Scientist: The target is a DNA-binding domain protein from unclassified Caudoviricetes.

Target sequence: MNNEEVISLIKIYIDDHFAGSQSQYAESMNVSPQFVSAVLRNKKSPSKQMMEHIGVEKIVTTSYKSK

Starting nanobody, numbered sequentially along its chain: EVQLQASGGGLVQAGGSLRLSCAASRSISSSISLGWYRQAPGKQRELVASILSSGNTIYPDSVKGRFAISRDNAENTVYLQMNSLKPEDTAVYYCNTFGRGRESFWGQGTQVTVSS

Predicted structure:
Amino acid sequence: MNNEEVISLIKIYIDDHFAGSQSQYAESMNVSPQFVSAVLRNKKSPSKQMMEHIGVEKIVTTSYKSK
Amino acid sequence: EVQLQASGGGLVQAGGSLRLSCAASRSISSSISLGWYRQAPGKQRELVASILSSGNTIYPDSVKGRFAISRDNAENTVYLQMNSLKPEDTAVYYCNTFGRGRESFWGQGTQVTVSS
Repeated sequence: MNNEEVISLIKIYIDDHFAGSQSQYAESMNVSPQFVSAVLRNKKSPSKQMMEHIGVEKIVTTSYKSK
Repeated sequence: EVQLQASGGGLVQAGGSLRLSCAASRSISSSISLGWYRQAPGKQRELVASILSSGNTIYPDSVKGRFAISRDNAENTVYLQMNSLKPEDTAVYYCNTFGRGRESFWGQGTQVTVSS
């Protein structure tokens, strides 16, 4: 699952459970509305609570390239 | 489709307690998250408790320490124990789930009224 798919799932959750209100979703997740906006614009990763509510987990992989 | 019916609301004095129940029409053992929500007149719906498939529970600061969510998969039931109730907890309370491939359904909810 890529970042765009995660963001889409968060939008579905907001629409379905908060009637599209980003501010109410932010309050429920104990984050700022600005943080939610940044997540939806793919500028920041979702919080742990935001990911857990939609059943996703962040996996970090490392790769190296030669210079 | 999973249908969820909340019950157990009523009129209670400030400082009192209530236990809400949410009966599911189908098994809830596979749900990713189960949550309680509330909506006061003229306000937007807000989350008050979640229990995740991991067993972790999540509460907003406004109810943390006062509310406890639990579930009984054998009974297909989710509970909300509300303690130290305040007038600002007055709302219609709903339960719902979120999971991949499942559409949510909002029932009528159950009214909780906390008098001062």

None of these binders has been made or tested; structures and binding effects alike are predictions.

What does changing the binder's serine 50 to glycine do in CDR2?

Colleague: The variant is expected to be a weaker binder. Glycine removes a hydroxyl and loosens the backbone, but neither design has a reliable pose, so contacts cannot explain the loss.

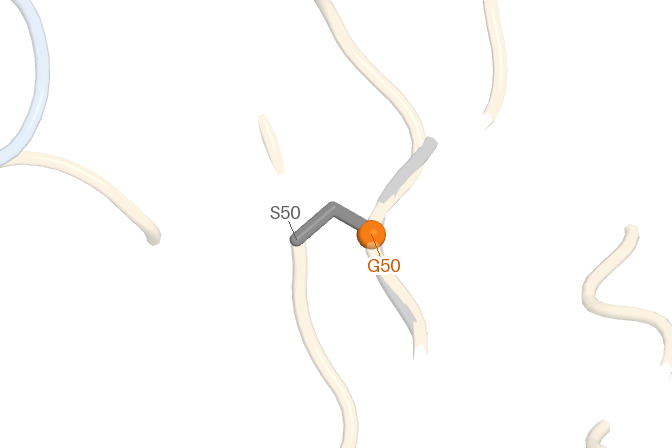
Serine 50 to glycine, overlaid on the new pose without nearby target residues; close-ups show old side chains gray, new ones orange and target residues blue. Here and below, any dashes link polar atoms that lie close in one sampled model; the text follows the consensus of the predictions, so the two can differ.

Scientist: And isoleucine 58 to leucine, also in CDR2?

Colleague: That is predicted to stabilize the complex greatly. A well-defined pose emerges, with Leu58 against the target's Met29, Gln49 and His53. Leucine branches farther from the backbone, which may fit these helical residues better. This becomes the best design so far.

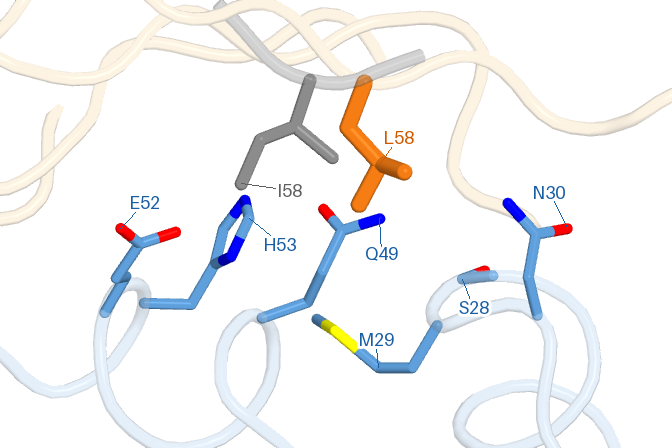
Isoleucine 58 to leucine, with target Met29, Gln49 and His53.

Scientist: What about its neighbor, tyrosine 59 to serine?

Colleague: Predicted binding is essentially unchanged. Either residue only grazes the target's Asn30, so the ring seems to contribute little. Tyrosine stays.

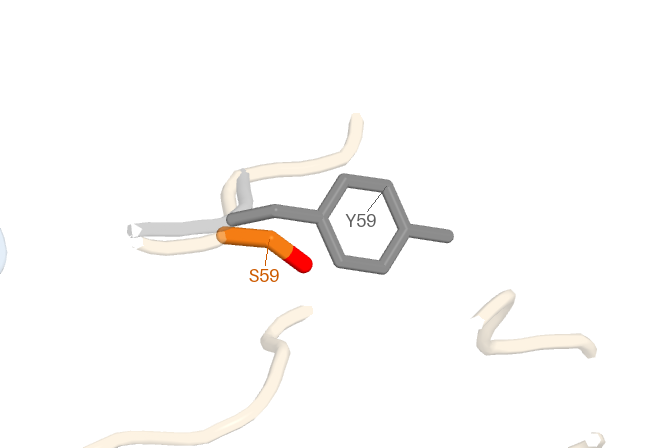
Tyrosine 59 to serine, with no target residue in range.

Scientist: How does serine 33 to threonine fare in CDR1?

Colleague: It is predicted to destabilize the complex. Serine brushes the target's Tyr13 and His53. Threonine, with its extra methyl, rests against His53, but the binder's Ile32 loses its contact there, perhaps a poor trade. Serine stays.

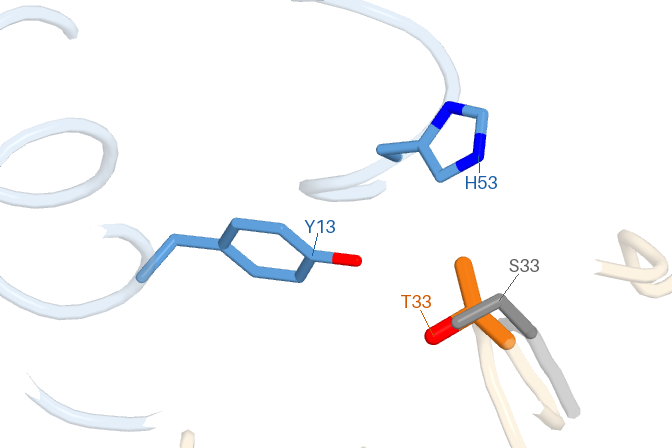
Serine 33 to threonine, with target Tyr13 and His53.

Scientist: And glutamate 103 to arginine in CDR3?

Colleague: A weaker binder is expected, so glutamate remains. The charge reverses, but neither side chain touches the target consistently, leaving the result unexplained.

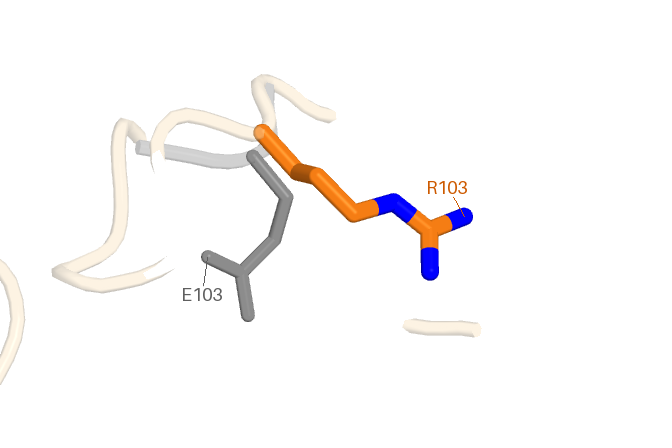
Glutamate 103 to arginine, with no target residue in range.

Scientist: Suppose we combine asparagine 56 to glycine, asparagine 96 to leucine, phenylalanine 98 to tyrosine and serine 104 to phenylalanine?

Colleague: This variant is expected to be a much weaker binder, and its pose becomes uncertain. In the best design so far, Asn96 hydrogen-bonds to the target's His17, and Phe98 lies against target Tyr13, His17 and Ile54. Binder Asn56 skims target Glu52, while binder Ser104 skims target Asp16 and His17. Leucine cannot make that hydrogen bond, though no single change can be blamed.

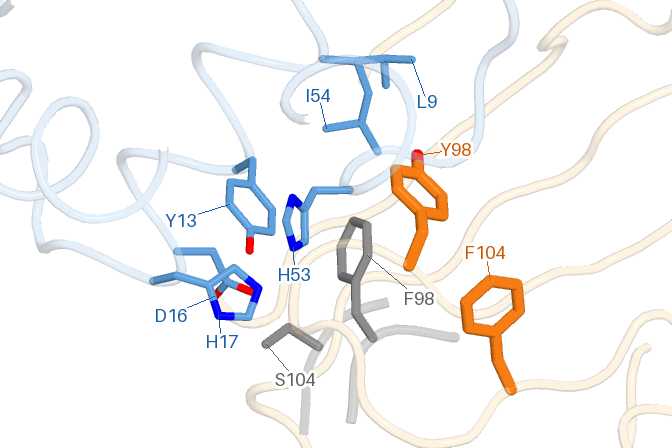
Phenylalanine 98 to tyrosine and serine 104 to phenylalanine, with target Tyr13, Asp16, His17 and Ile54.

Scientist: What about leucine 34 to asparagine, glycine 99 to leucine, glycine 101 to threonine and serine 104 to threonine?

Colleague: Together they are predicted to stabilize the complex, and all four carry forward into the best design so far. Binder positions 34, 99 and 101 have no lasting target contact before or after. Thr104 presses against the target's His17, which serine only brushed, although binder Arg45 loses a hydrogen bond to the backbone of target Asp16. The added methyl may help, as might a stiffer CDR3 with fewer glycines, but these effects cannot be separated.

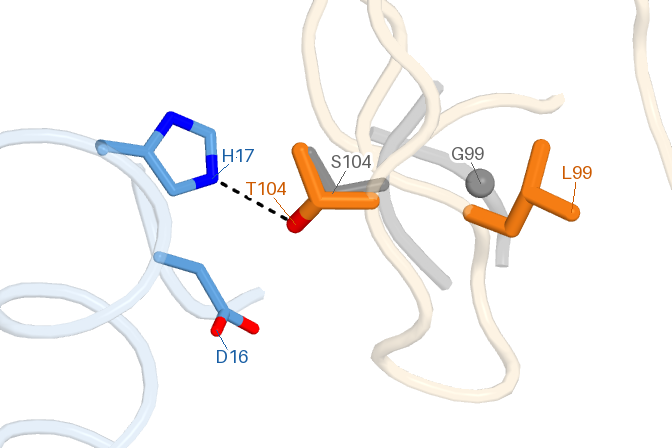
Serine 104 to threonine and glycine 99 to leucine, with target Asp16 and His17.

Scientist: And serine 33 to alanine, leucine 52 to phenylalanine, leucine 58 to glycine and phenylalanine 98 to arginine?

Colleague: Strong destabilization of the complex is predicted, with no dependable pose. Binder Ser33 makes only light contact, but Leu52 normally sits against target Glu52 and His53. Removing the Leu58 side chain and replacing Phe98 with a charged residue could both cost nonpolar packing.

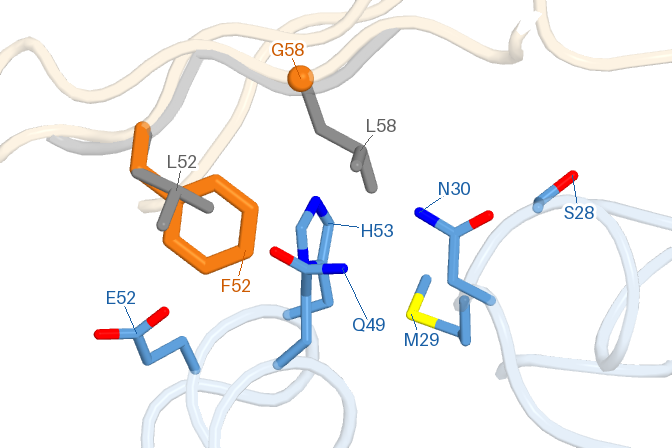
Leucine 52 to phenylalanine and leucine 58 to glycine, overlaid on the earlier pose with target Met29, Gln49, Glu52 and His53.

Scientist: What does threonine 104 to tyrosine do alone?

Colleague: It is expected to make a far weaker binder. Threonine fits against the target's His17, whereas tyrosine leaves no settled pose. A large ring probably lacks room there.

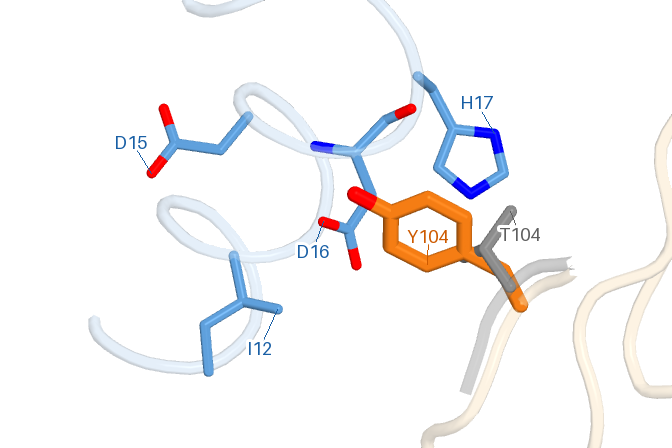
Threonine 104 to tyrosine, overlaid on the earlier pose with target Asp16 and His17.

Scientist: How about isoleucine 32 to leucine, serine 50 to threonine, leucine 52 to phenylalanine and arginine 102 to lysine?

Colleague: Conservative as they look, they are predicted to destabilize the complex severely. Ile32 lies against target His53, Ile54 and Gly55, while leucine merely grazes the latter two. Thr50 touches target His53 without serine's hydrogen bond, and Phe52 keeps leucine's partners. Arg102 hydrogen-bonds to the backbone of target Ile54 and Gly55; lysine, with fewer donor groups, keeps only the Ile54 bond, though both touch target Leu9. Binder Leu58 also loses target Met29. These losses may add up.

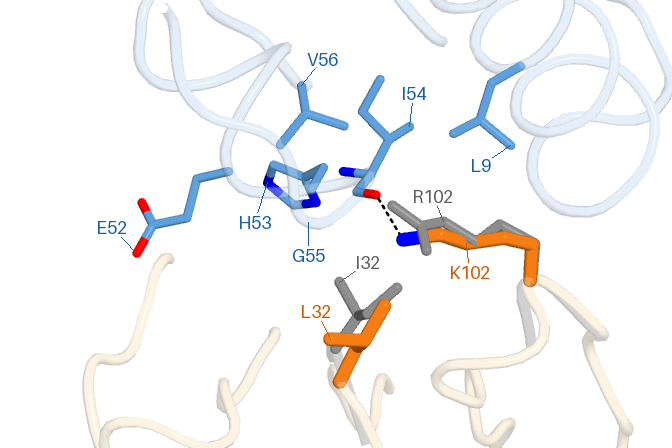
Arginine 102 to lysine and isoleucine 32 to leucine, with target Leu9, His53, Ile54 and Gly55.

Scientist: What does serine 33 to threonine do in the current background?

Colleague: This time it is predicted to leave the complex about as stable. Threonine again turns a light touch into packing against target His53, but now no contact is lost elsewhere. Its effect apparently depends on the surrounding sequence. Serine stays.

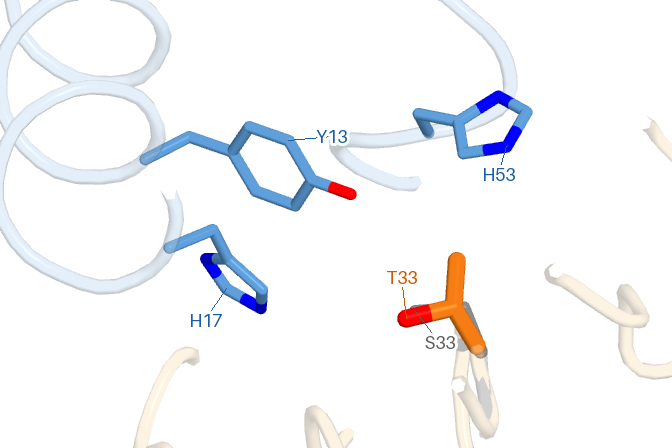
Serine 33 to threonine, with target Tyr13, His17 and His53.

Scientist: And serine 30 to glycine in CDR1?

Colleague: An equally strong binder is expected, more or less. Neither residue has a persistent target contact, and serine is kept.

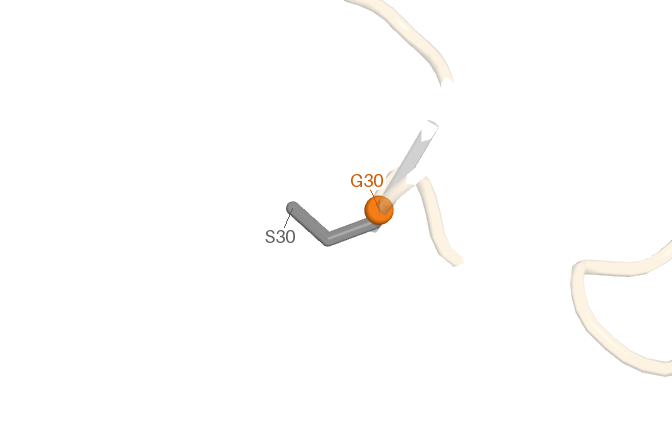
Serine 30 to glycine, with no target residue in range.

Scientist: What about serine 33 to tryptophan, serine 50 to proline, leucine 58 to isoleucine and threonine 104 to isoleucine?

Colleague: The variant is expected to be a far weaker binder, without a credible pose. Proline cannot replace Ser50's hydrogen bond to target His53, and Ile58 undoes the earlier gain. Bulkier residues at binder positions 33 and 104 might also crowd the target's histidines.

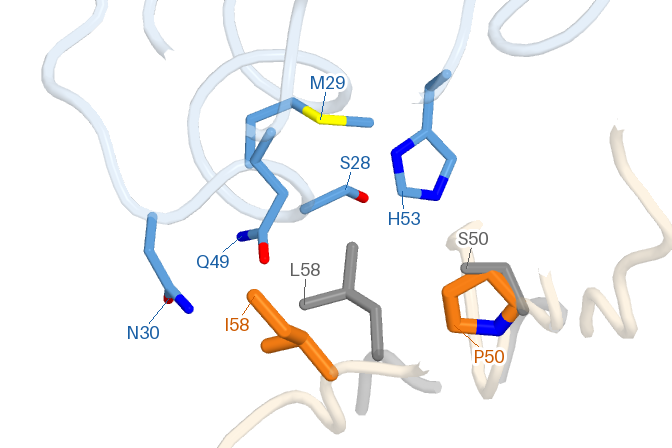
Leucine 58 to isoleucine and serine 50 to proline, overlaid on the earlier pose with target Met29, Gln49 and His53.

Scientist: And phenylalanine 98 to methionine by itself?

Colleague: That is predicted to destabilize the complex sharply. Methionine still reaches target Tyr13 and Ile54 but misses His17, and binder Ile32 loses target His53. The flat ring seems to span this partly aromatic surface in a way a flexible chain cannot.

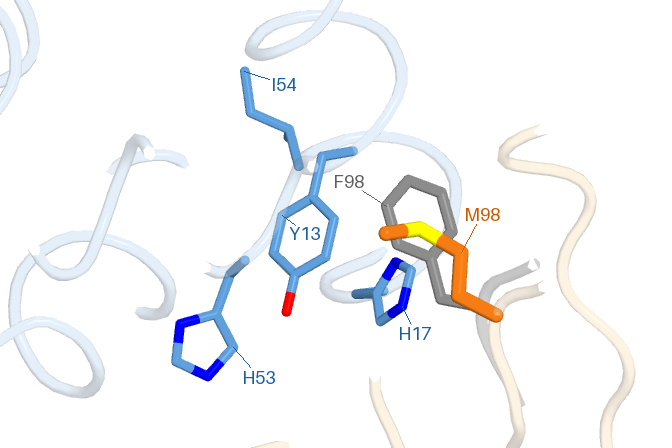
Phenylalanine 98 to methionine, with target Tyr13, His17, His53 and Ile54.

Scientist: Suppose we take serine 50 to glutamate, asparagine 96 to serine, phenylalanine 98 to serine and arginine 102 to histidine?

Colleague: A much weaker binder is expected, with an unresolved pose. This replaces the hydrogen-bond partners of target His53, His17 and the Ile54 and Gly55 backbone, and removes the Phe98 ring. Any of those could matter.

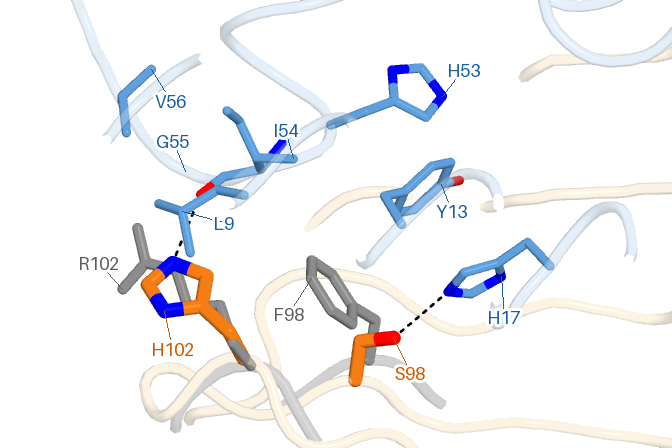
Arginine 102 to histidine and phenylalanine 98 to serine, with target Tyr13, His17, Ile54 and Gly55.

Scientist: What about isoleucine 32 to phenylalanine, serine 50 to lysine, leucine 58 to isoleucine and asparagine 96 to leucine?

Colleague: They are predicted to destabilize the complex heavily, and no clear pose remains. Three of the original residues contact target His53, and the fourth bonds to His17, so both histidine sites are probably disturbed.

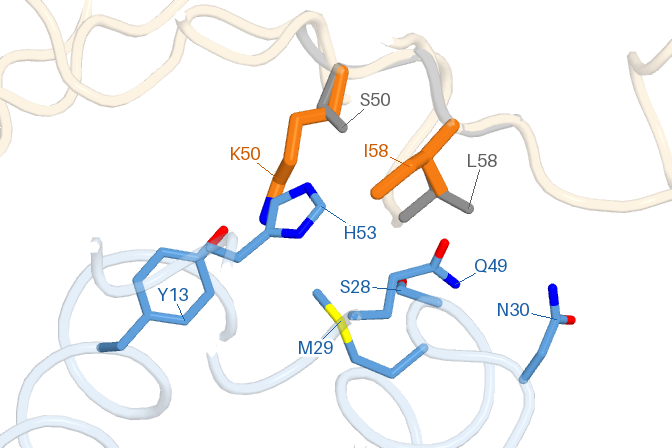
Leucine 58 to isoleucine and serine 50 to lysine, overlaid on the earlier pose with target Met29, Gln49 and His53.

Scientist: And just asparagine 96 to histidine?

Colleague: It is expected to be a much weaker binder, lacking a trustworthy pose. Histidine can form hydrogen bonds too, but its ring may not match the geometry by which asparagine's compact amide meets target His17.

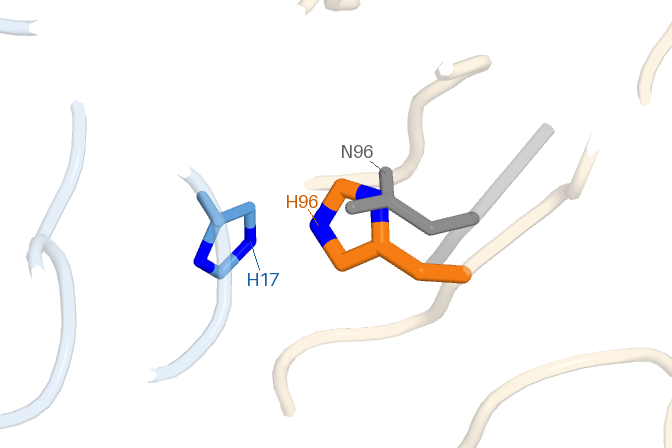
Asparagine 96 to histidine, with target His17.

Scientist: How does isoleucine 32 to alanine fare?

Colleague: A large destabilization of the complex is predicted. Alanine retains target Ile54 but loses His53 and Gly55, and binder Arg102 loses both its hydrogen bonds to the target backbone. Binder Ser33 gains packing on target His53 and a bond to its backbone, and binder Thr104 bonds to target Asp16, apparently without compensating. Isoleucine may help hold Arg102 in place.

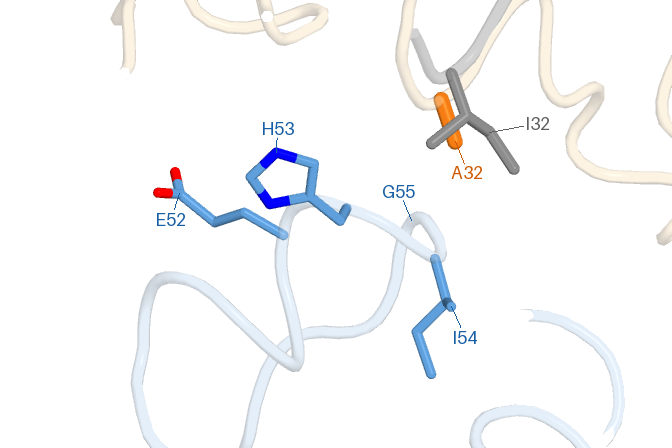
Isoleucine 32 to alanine, with target His53, Ile54 and Gly55.

Scientist: And leucine 58 to alanine, asparagine 96 to leucine, phenylalanine 98 to tryptophan and threonine 104 to tyrosine?

Colleague: That variant is expected to be a far weaker binder, with no reliable pose. Alanine shortens the side chain facing target Met29, and the other changes all alter partners of target His17. Tyr104 was already very unfavorable alone, so this says little about tryptophan.

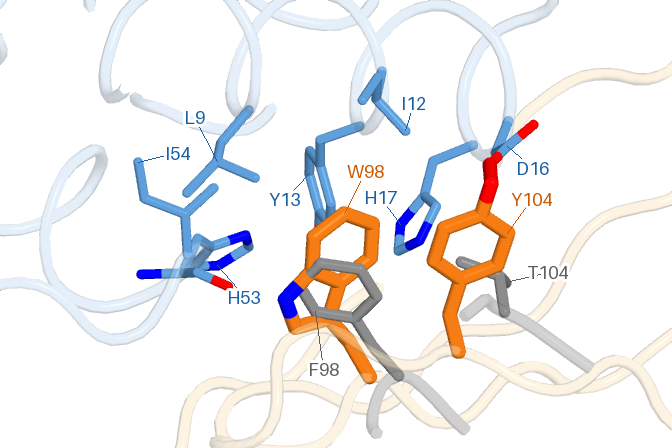
Phenylalanine 98 to tryptophan and threonine 104 to tyrosine, with target Tyr13, Asp16, His17 and Ile54.

Scientist: Which design comes out best overall?

Colleague: The one carrying Asn34, Leu58, Leu99, Thr101 and Thr104. It has a confidently modelled interface and is expected to be a far stronger binder than the start.

Its sequence: EVQLQASGGGLVQAGGSLRLSCAASRSISSSISNGWYRQAPGKQRELVASILSSGNTLYPDSVKGRFAISRDNAENTVYLQMNSLKPEDTAVYYCNTFLRTRETFWGQGTQVTVSS

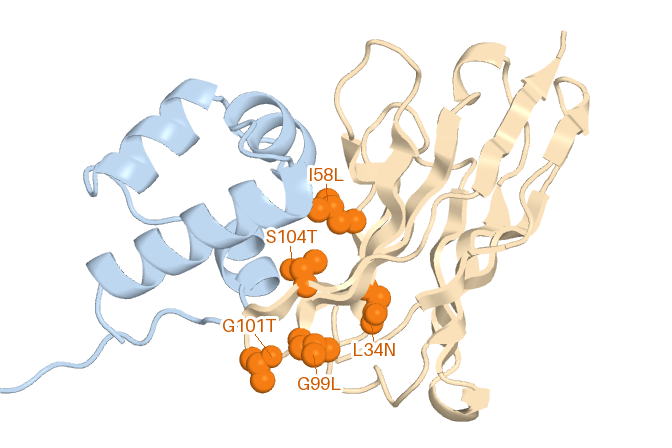
The final complex, with the target pale blue, the binder pale orange and side chains differing from the start as orange spheres.

Scientist: So what does this target want from a binder?

Colleague: The predictions favor a close fit around its two helical histidines. At target His17, they favor the binder's Asn96 amide, Phe98 ring and compact Thr104, supported by framework Tyr37, Arg45 and Trp106. Around target His53, they favor aliphatic Ile32 and Leu58, with Leu52 packing alongside and Ser50 supplying a small hydrogen-bonding side chain. Binder Arg102 reaches the target backbone at Ile54 and Gly55, and framework Leu47 covers target Phe18 and Ser28.

Single changes support the choices at binder positions 32, 58, 96 and 98, while the case for Leu52 and Arg102 rests on contacts and combined changes. Positions 30 and 59 look tolerant. The predictions argue against glycine at 50, shrinking Ile32, restoring isoleucine at 58, losing the Phe98 ring, or placing bulky rings at 96 or 104.